# Designing a minibinder against a Chloroflexota DUF433 protein

This site on a DUF433 domain-containing protein from Chloroflexota poses a problem of mixed chemistry. Its helices set leucine and isoleucine among polar and charged side chains, and its loops combine arginines with phenylalanine and prolines. A binder has to cover the nonpolar surface while leaving the polar groups with either partners or access to water.

Target sequence: MIEKATRMSEVTVLSIDTIVSDPKIRSGRPIIAGTTLMVQDVAAHHIYRKYTPEELAAQLQLSLAQVFAALAYYYDHKDEIDAQIEENDRLIREAKEKGFGQRHPPVLR

Starting binder, 79 residues in three helices: SKLEEEILEKMIKMLEFIMSILAGDGPNPSPKVFNELYNILDKKLDELLSKLPNPEEYQEYKKEILENFKDFYEELKSQ

Predicted structure:
Amino acid sequence: MIEKATRMSEVTVLSIDTIVSDPKIRSGRPIIAGTTLMVQDVAAHHIYRKYTPEELAAQLQLSLAQVFAALAYYYDHKDEIDAQIEENDRLIREAKEKGFGQRHPPVLR
Amino acid sequence: SKLEEEILEKMIKMLEFIMSILAGDGPNPSPKVFNELYNILDKKLDELLSKLPNPEEYQEYKKEILENFKDFYEELKSQ
């Protein structure tokens, strides 16, 4: 293994370990290491709800590196993550029909 | 006022944002994830209200938003 890598080239593999799976967190779905936030949370809001990476970093208290790592993982696993996002969107749509996420503002003076 | 309308609309948008993240667990949401998201929502609602001259007038509305999020969590658990 090591001999084969050394023979191939001067390429050194640099890894990013920001995206992990922990069976105890979010049922093992891809998360940002050290958080309970999933790749799908970042991707759904950036790709389909038009939040900028900077807005997501600020709202979720993440670094831009964490946000872009999640987006990179999303694009490498787009079909799987999109299916998860679609399931989530259906749940939200159903919840809104039951009145969740919809409160009338108070009467303004 | 236009400022009040903008802030109150942002509070609802924040509720929707946080609900979407919780729903990612599906029908068995983690209490840990719920508590973390509840605290984020609580803090962000205070930050939004602090931009108004009379945030105390909206404390009941803030409580209604937080209760709506908790009820959503309970609804997910019941499925």

All structures and outcomes here are computed predictions, and none has been checked by experiment.

In the starting model, binder helix 1 runs past target H45, R49, N88 and I92. Helix 2 meets target T36 and Q59, and helix 3 follows the target loop from F100 to L108. Each mutant is built from the working design, meaning the best so far, and is compared with it. Mutations always refer to the binder.

1. For the L49I mutant, predicted binding is essentially unchanged. Neither leucine nor isoleucine at this helix 2 position keeps a contact with the target, which may be why exchanging the two isomers matters little. The starting binder remains the working design.

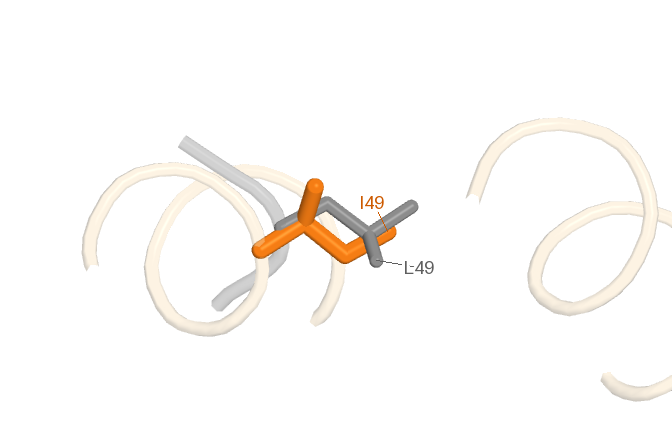
L49I, with no target residue near enough to draw; close-ups show the old side chain in gray, the new one in orange and any target residues in blue. In every panel, a dashed line is a polar contact in that particular model; a bond that most other predictions lack is treated as absent in the text.

2. E5D+Y58L is predicted to underperform the working design. On helix 3, binder Y58 rests against target P106 and L108, whereas the smaller leucine holds neither. On helix 1, binder D5 only grazes target L108. Binder S20 gains a hydrogen bond to target H45, but helix 1 loses its packing against target K96, G101 and R103. Removing an aromatic ring from a proline surface is a plausible cost, although the mutations are not tested separately.

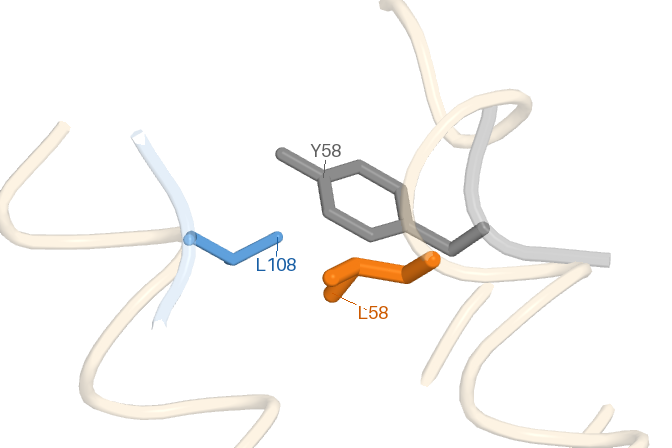
Y58L near target L108, with the old binder laid onto the new pose.

3. For E75I, the computed strength of binding falls. Binder E75, on helix 3, forms a salt bridge with target K98 and lies against target F100. Isoleucine touches both, as well as target A95, but cannot pair with a charge. Packing against target K96, R103 and H104 is lost elsewhere. The added nonpolar contact apparently does not repay the loss of an acid beside this basic stretch.

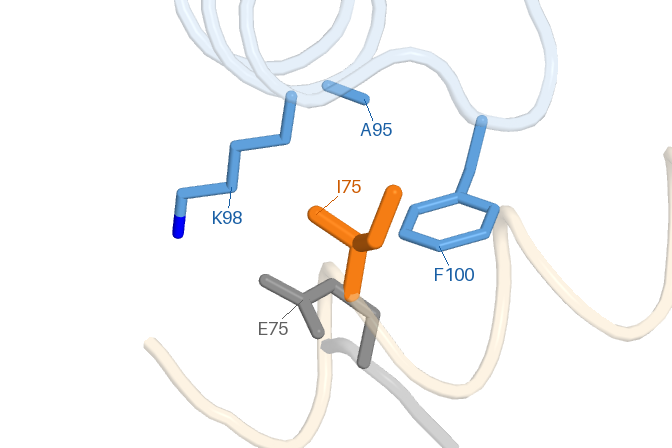
E75I with target A95, K98 and F100.

4. E64D is expected to be on par with the working design. Glutamate at this helix 3 position only brushes target R103, while aspartate packs against it and forms a salt bridge. Binder E5 also picks up target L108. A new ion pair need not help, perhaps because both charges give up some hydration to form it. The mutant is not kept.

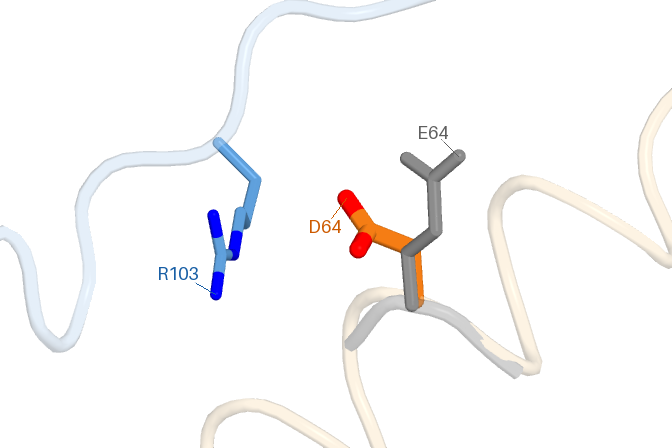
E64D with target R103.

5. F17M+E64D is predicted to be a better binder. On helix 1, binder F17 sits among target H45, Y51, L56, Q59 and L60. Methionine keeps all of these except L56, and binder I21 now reaches target L60. A flexible thioether may settle into this partly polar patch more easily than a rigid ring. Binder D64 has no lasting target contact here, and E64D alone is neutral, which points to F17M without excluding a joint effect. Both mutations enter the working design.

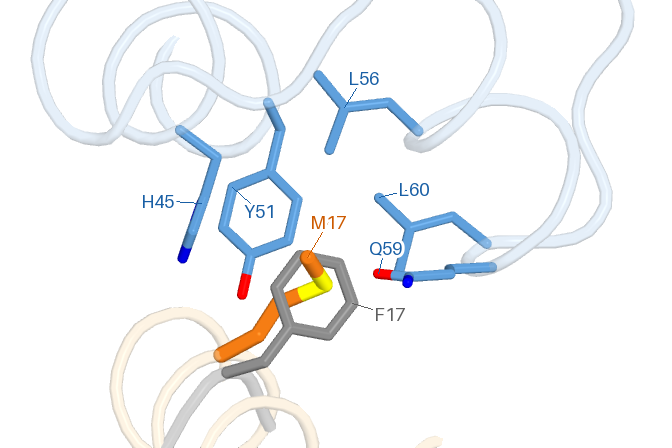
F17M with target H45, Y51, L56, Q59 and L60.

6. For V33W+Y61L, modelled binding deteriorates sharply. Binder V33, on helix 2, touches target R26 and T36, but the much larger tryptophan keeps only T36. On helix 3, leucine at position 61 meets target P105, whereas the tyrosine meets target H104. Despite some gains elsewhere, helix 1 loses contacts from binder I12, M17 and S20. This suggests that the binder sits differently, and either mutation could be responsible.

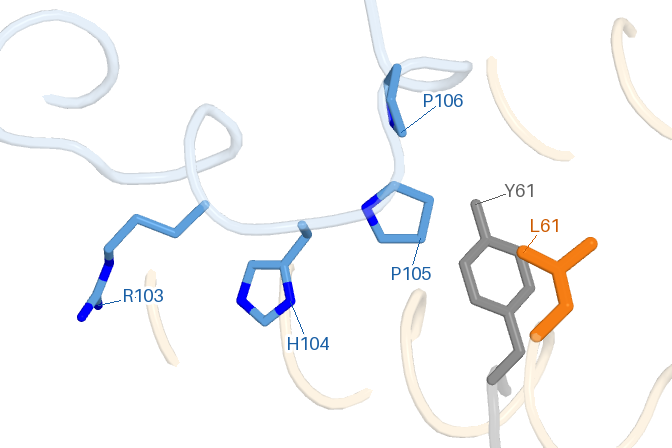
Y61L with target R103, H104, P105 and P106.

7. K13I+M17L is predicted to underperform the working design by a wide margin. Both positions are on helix 1, and residue 13 only skims target Y51 before and after. Leucine at 17 retains target H45 but gives up methionine's contacts with target Y51, Q59 and L60. Its shorter, branched chain may be unable to span the patch, though removal of the binder's lysine may also contribute.

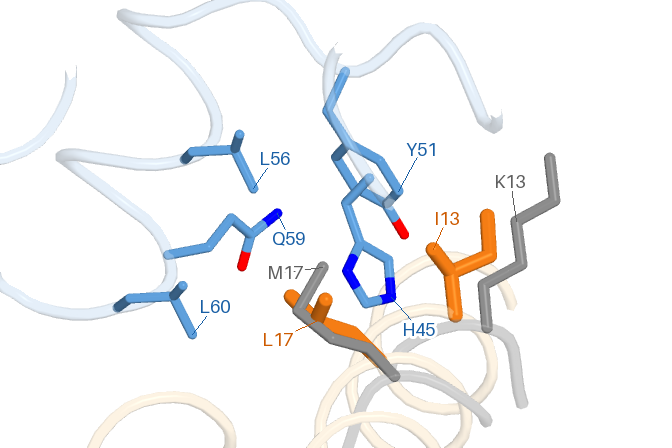
K13I+M17L with target H45, Y51, L56, Q59 and L60.

8. For L8H, the computed strength of binding grows. In the working design, this helix 1 leucine has no stable partner on the target, whereas histidine lies against target L108. Binder D25 gains a salt bridge to target R29, and binder K13 and K32 meet target Y51 and T36, respectively, while binder I12 and M19 lose contacts. Histidine may suit the edge of the interface because its ring can pack while remaining comfortable in water. L8H joins the working design.

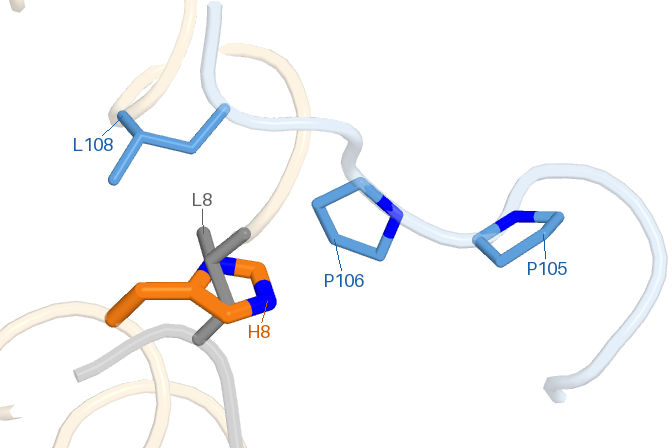
L8H with target P105, P106 and L108.

9. I21K is expected to bind far more loosely than the working design. Binder I21, on helix 1, nestles against target L37, D41 and L60, and its backbone hydrogen-bonds to target R26. The lysine mutant cannot be placed on the target with confidence, so its contacts are unknown. A likely explanation is the cost of burying a charge beside leucines, even with target D41 nearby.

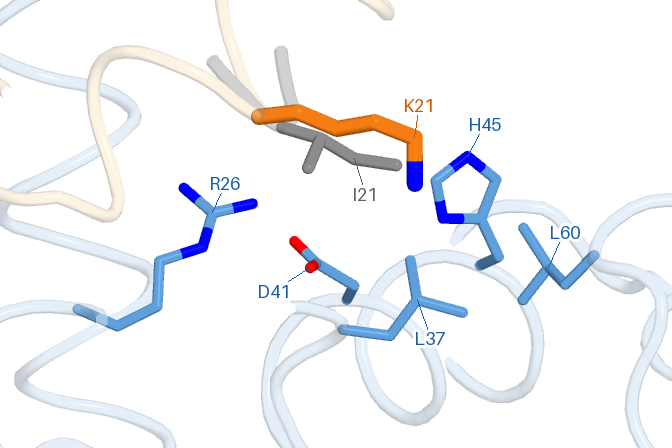
I21K with target R26, L37, D41, H45 and L60.

10. D25F+L37I is predicted to be a much worse binder. Binder D25, on helix 1, forms salt bridges with target R26 and R29. Phenylalanine lies against target R26 and T36 but offers the arginines no countercharge. On helix 2, binder residue 37 loses its faint contact with the target's own L37, and the hydrogen bond from binder S20 to target R49 also disappears. Lost charge pairing is the likeliest cause, but L37I cannot be excluded.

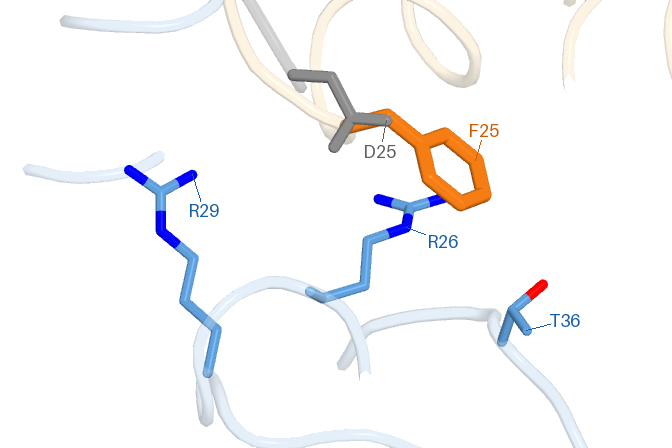
D25F with target R26, R29 and T36.

11. For E75P, modelled binding deteriorates. In the current working design, binder E75 rests on target F100 and hydrogen-bonds to the backbone of target G101. Proline does neither, and helix 3 also loses packing against target P106 and V107. Besides removing the acid, proline lacks a backbone NH and may distort the helix.

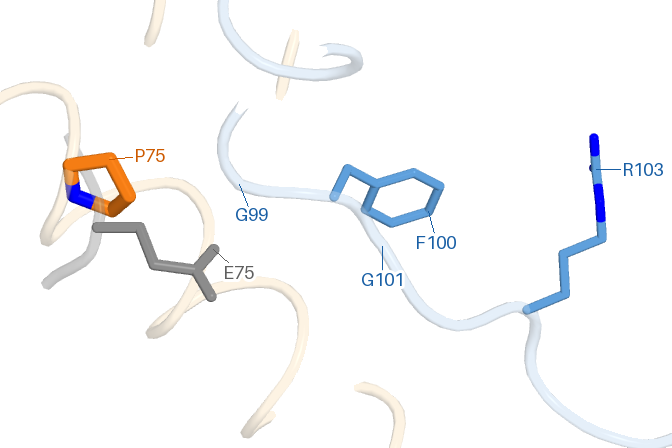
E75P with target G99, F100, G101 and R103.

12. I40V is predicted to fall far short of the working design. Binder I40, on helix 2, makes only glancing contact with target Q59, L60 and Q61, and valine grazes Q59 alone. Farther away, binder D25 loses its salt bridge to target R29, and binder K32 and I65 lose packing. The local contacts do not explain so large an effect from one carbon atom. Isoleucine might instead support the arrangement of the binder's helices.

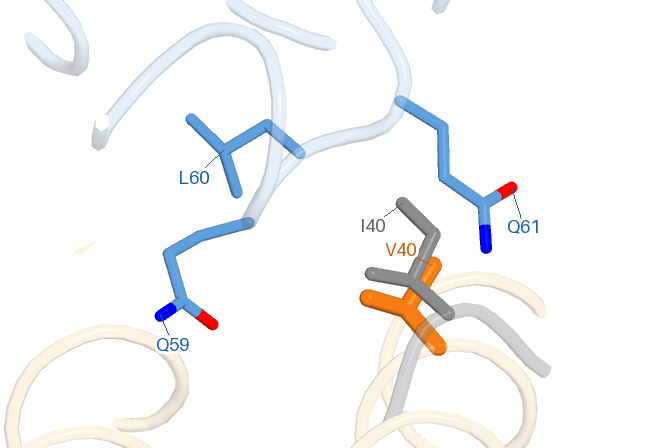
I40V with target Q59, L60 and Q61.

13. For E75D, the computed strength of binding grows. Aspartate preserves the contact with target F100 and the hydrogen bond to the backbone of target G101, and it adds a salt bridge to target R103. Elsewhere, binder K44 gains target Q59 and binder I21 loses target L60. Taken with the isoleucine and proline mutants, this suggests that the loop favors an acid here and that the shorter one places its charge better. E75D is carried forward.

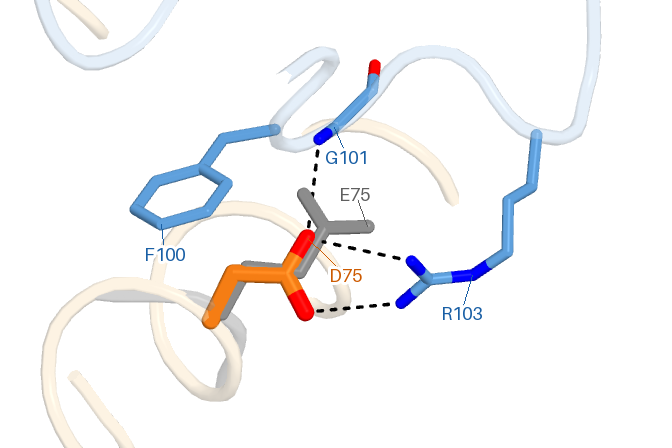
E75D with target F100, G101 and R103.

14. M17H+D75E is expected to bind much more loosely than the working design. Histidine at 17 keeps target H45 and hydrogen-bonds to target Q59, but abandons target Y51, L56 and L60. D75E undoes the previous gain and removes that position's salt bridge to target R103. The reversal probably accounts for part of the drop, and poorer coverage of the leucines may add to it.

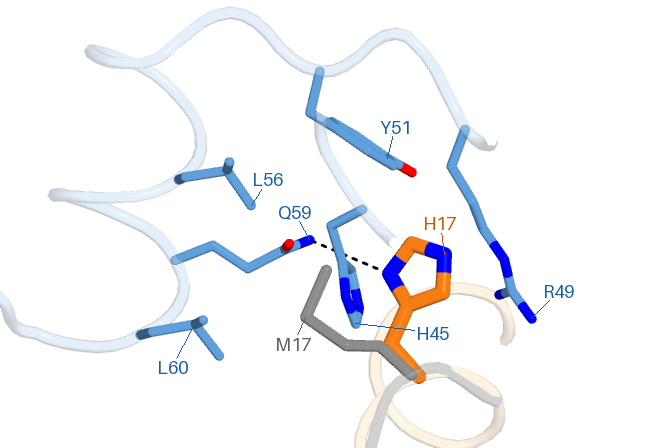
M17H with target H45, R49, Y51, L56, Q59 and L60.

15. K44V is predicted to perform like the working design. Lysine and valine both lean on target Q59 from helix 2, so the positive charge seems dispensable. Binder I40 and K43 gain contacts with target L60 and Q61, respectively, while packing against target L56 and H104 is reduced. The working design keeps K44.

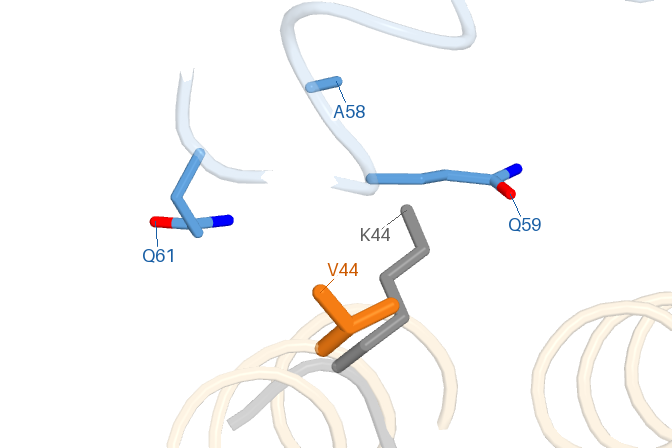
K44V with target A58, Q59 and Q61.

16. For K44A, modelled binding stays about the same. Alanine scarcely reaches target Q59 and Q61, while binder I40 closes on target L37 and L60. Together with the valine result, this suggests that the lysine's contact with target Q59 is either worth little or easily compensated. The mutation is not kept.

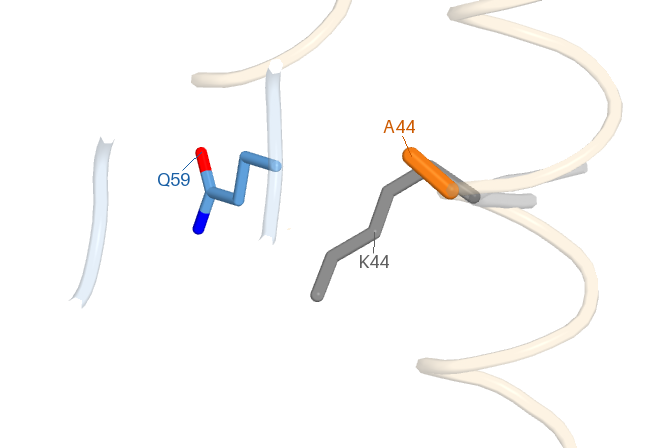
K44A with target Q59.

17. D64S is expected to match the working design. On helix 3, binder D64 now lies against target H104, and serine has only light contact with target H104, P105 and P106. A salt bridge appears between binder E4 and target R109. As with E64D, the position seems tolerant of changes among polar side chains. The working design keeps D64.

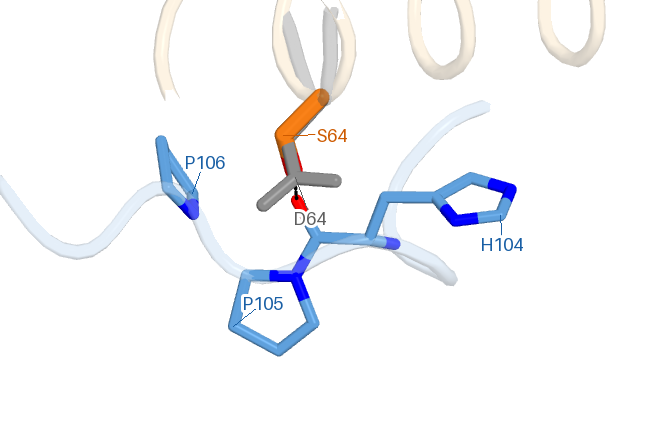
D64S with target H104, P105 and P106.

18. For G24W+I65V, the predicted strength of binding falls. On helix 1, tryptophan keeps glycine's backbone hydrogen bond to target R29, adds another to target N88, and spreads over target D41, A44, H45, N88 and I92. On helix 3, valine touches target P106, as isoleucine does. However, binder S20 loses its backbone hydrogen bond to target N88, binder I21 leaves target L37, and binder D25 loses its salt bridge to target R29. The bulky ring may gain its contacts at its neighbors' expense, although its effect is not separated from that of I65V.

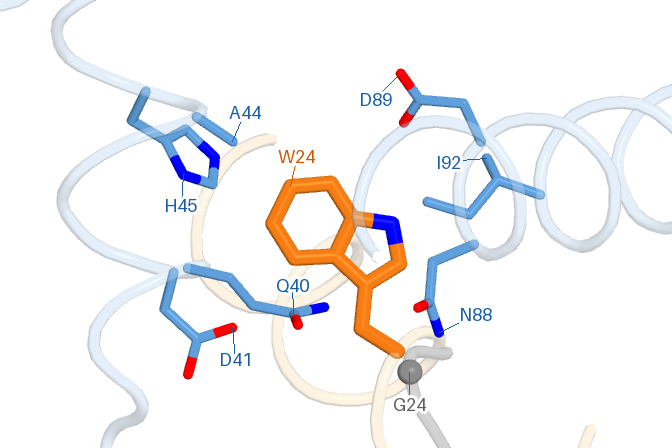
G24W with target Q40, D41, A44, H45, N88, D89 and I92.

The best design overall is mutant 13, which carries L8H+F17M+E64D+E75D. Its interface is modelled with confidence, and it is predicted to bind far better than the starting binder.

Final sequence: SKLEEEIHEKMIKMLEMIMSILAGDGPNPSPKVFNELYNILDKKLDELLSKLPNPEEYQEYKKDILENFKDFYEDLKSQ

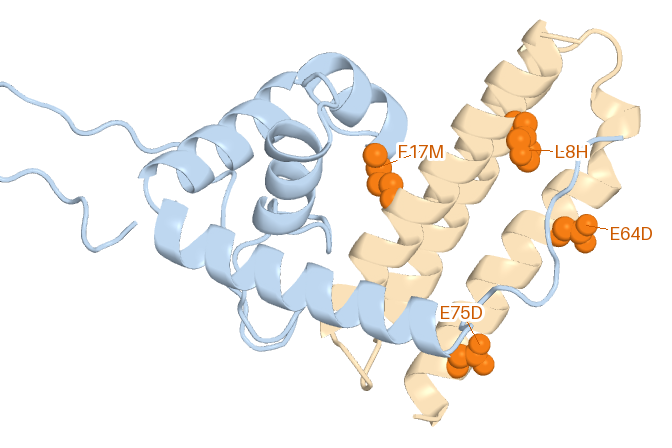
The whole final complex, with the target in pale blue, the binder in pale orange and the side chains that differ from the start as orange spheres.

The predictions favor a binder whose helix 1 combines fitted nonpolar side chains with well-placed polar ones. Position 17 does best with flexible methionine across target H45, Y51, L56 and L60, and position 21 with isoleucine against target L37 and D41. Beside them, binder S20 hydrogen-bonds to target R49 and N88, binder G24 offers its backbone to target R29, and the acidic binder D25 pairs with target R26 and R29. At position 8, histidine is preferred to leucine beside target L108.

On helix 3, the models favor a short acid at 75, facing target F100, G101 and R103. The best design also retains aromatic side chains at 58 and 61 along target P106 to L108, and at 72 against target I92, A95 and F100, though none is tested alone. On helix 2, position 40 favors isoleucine over valine despite its slight contact. Binder positions 44, 49 and 64 tolerate the substitutions tried.

The predictions argue against lysine at binder position 21, valine at 40, and isoleucine or proline at 75. With less certainty, because the evidence comes from paired mutations, they also discourage leucine or histidine at 17, tryptophan at 24 or 33, loss of the acid at 25, and leucine in place of the tyrosines at 58 and 61.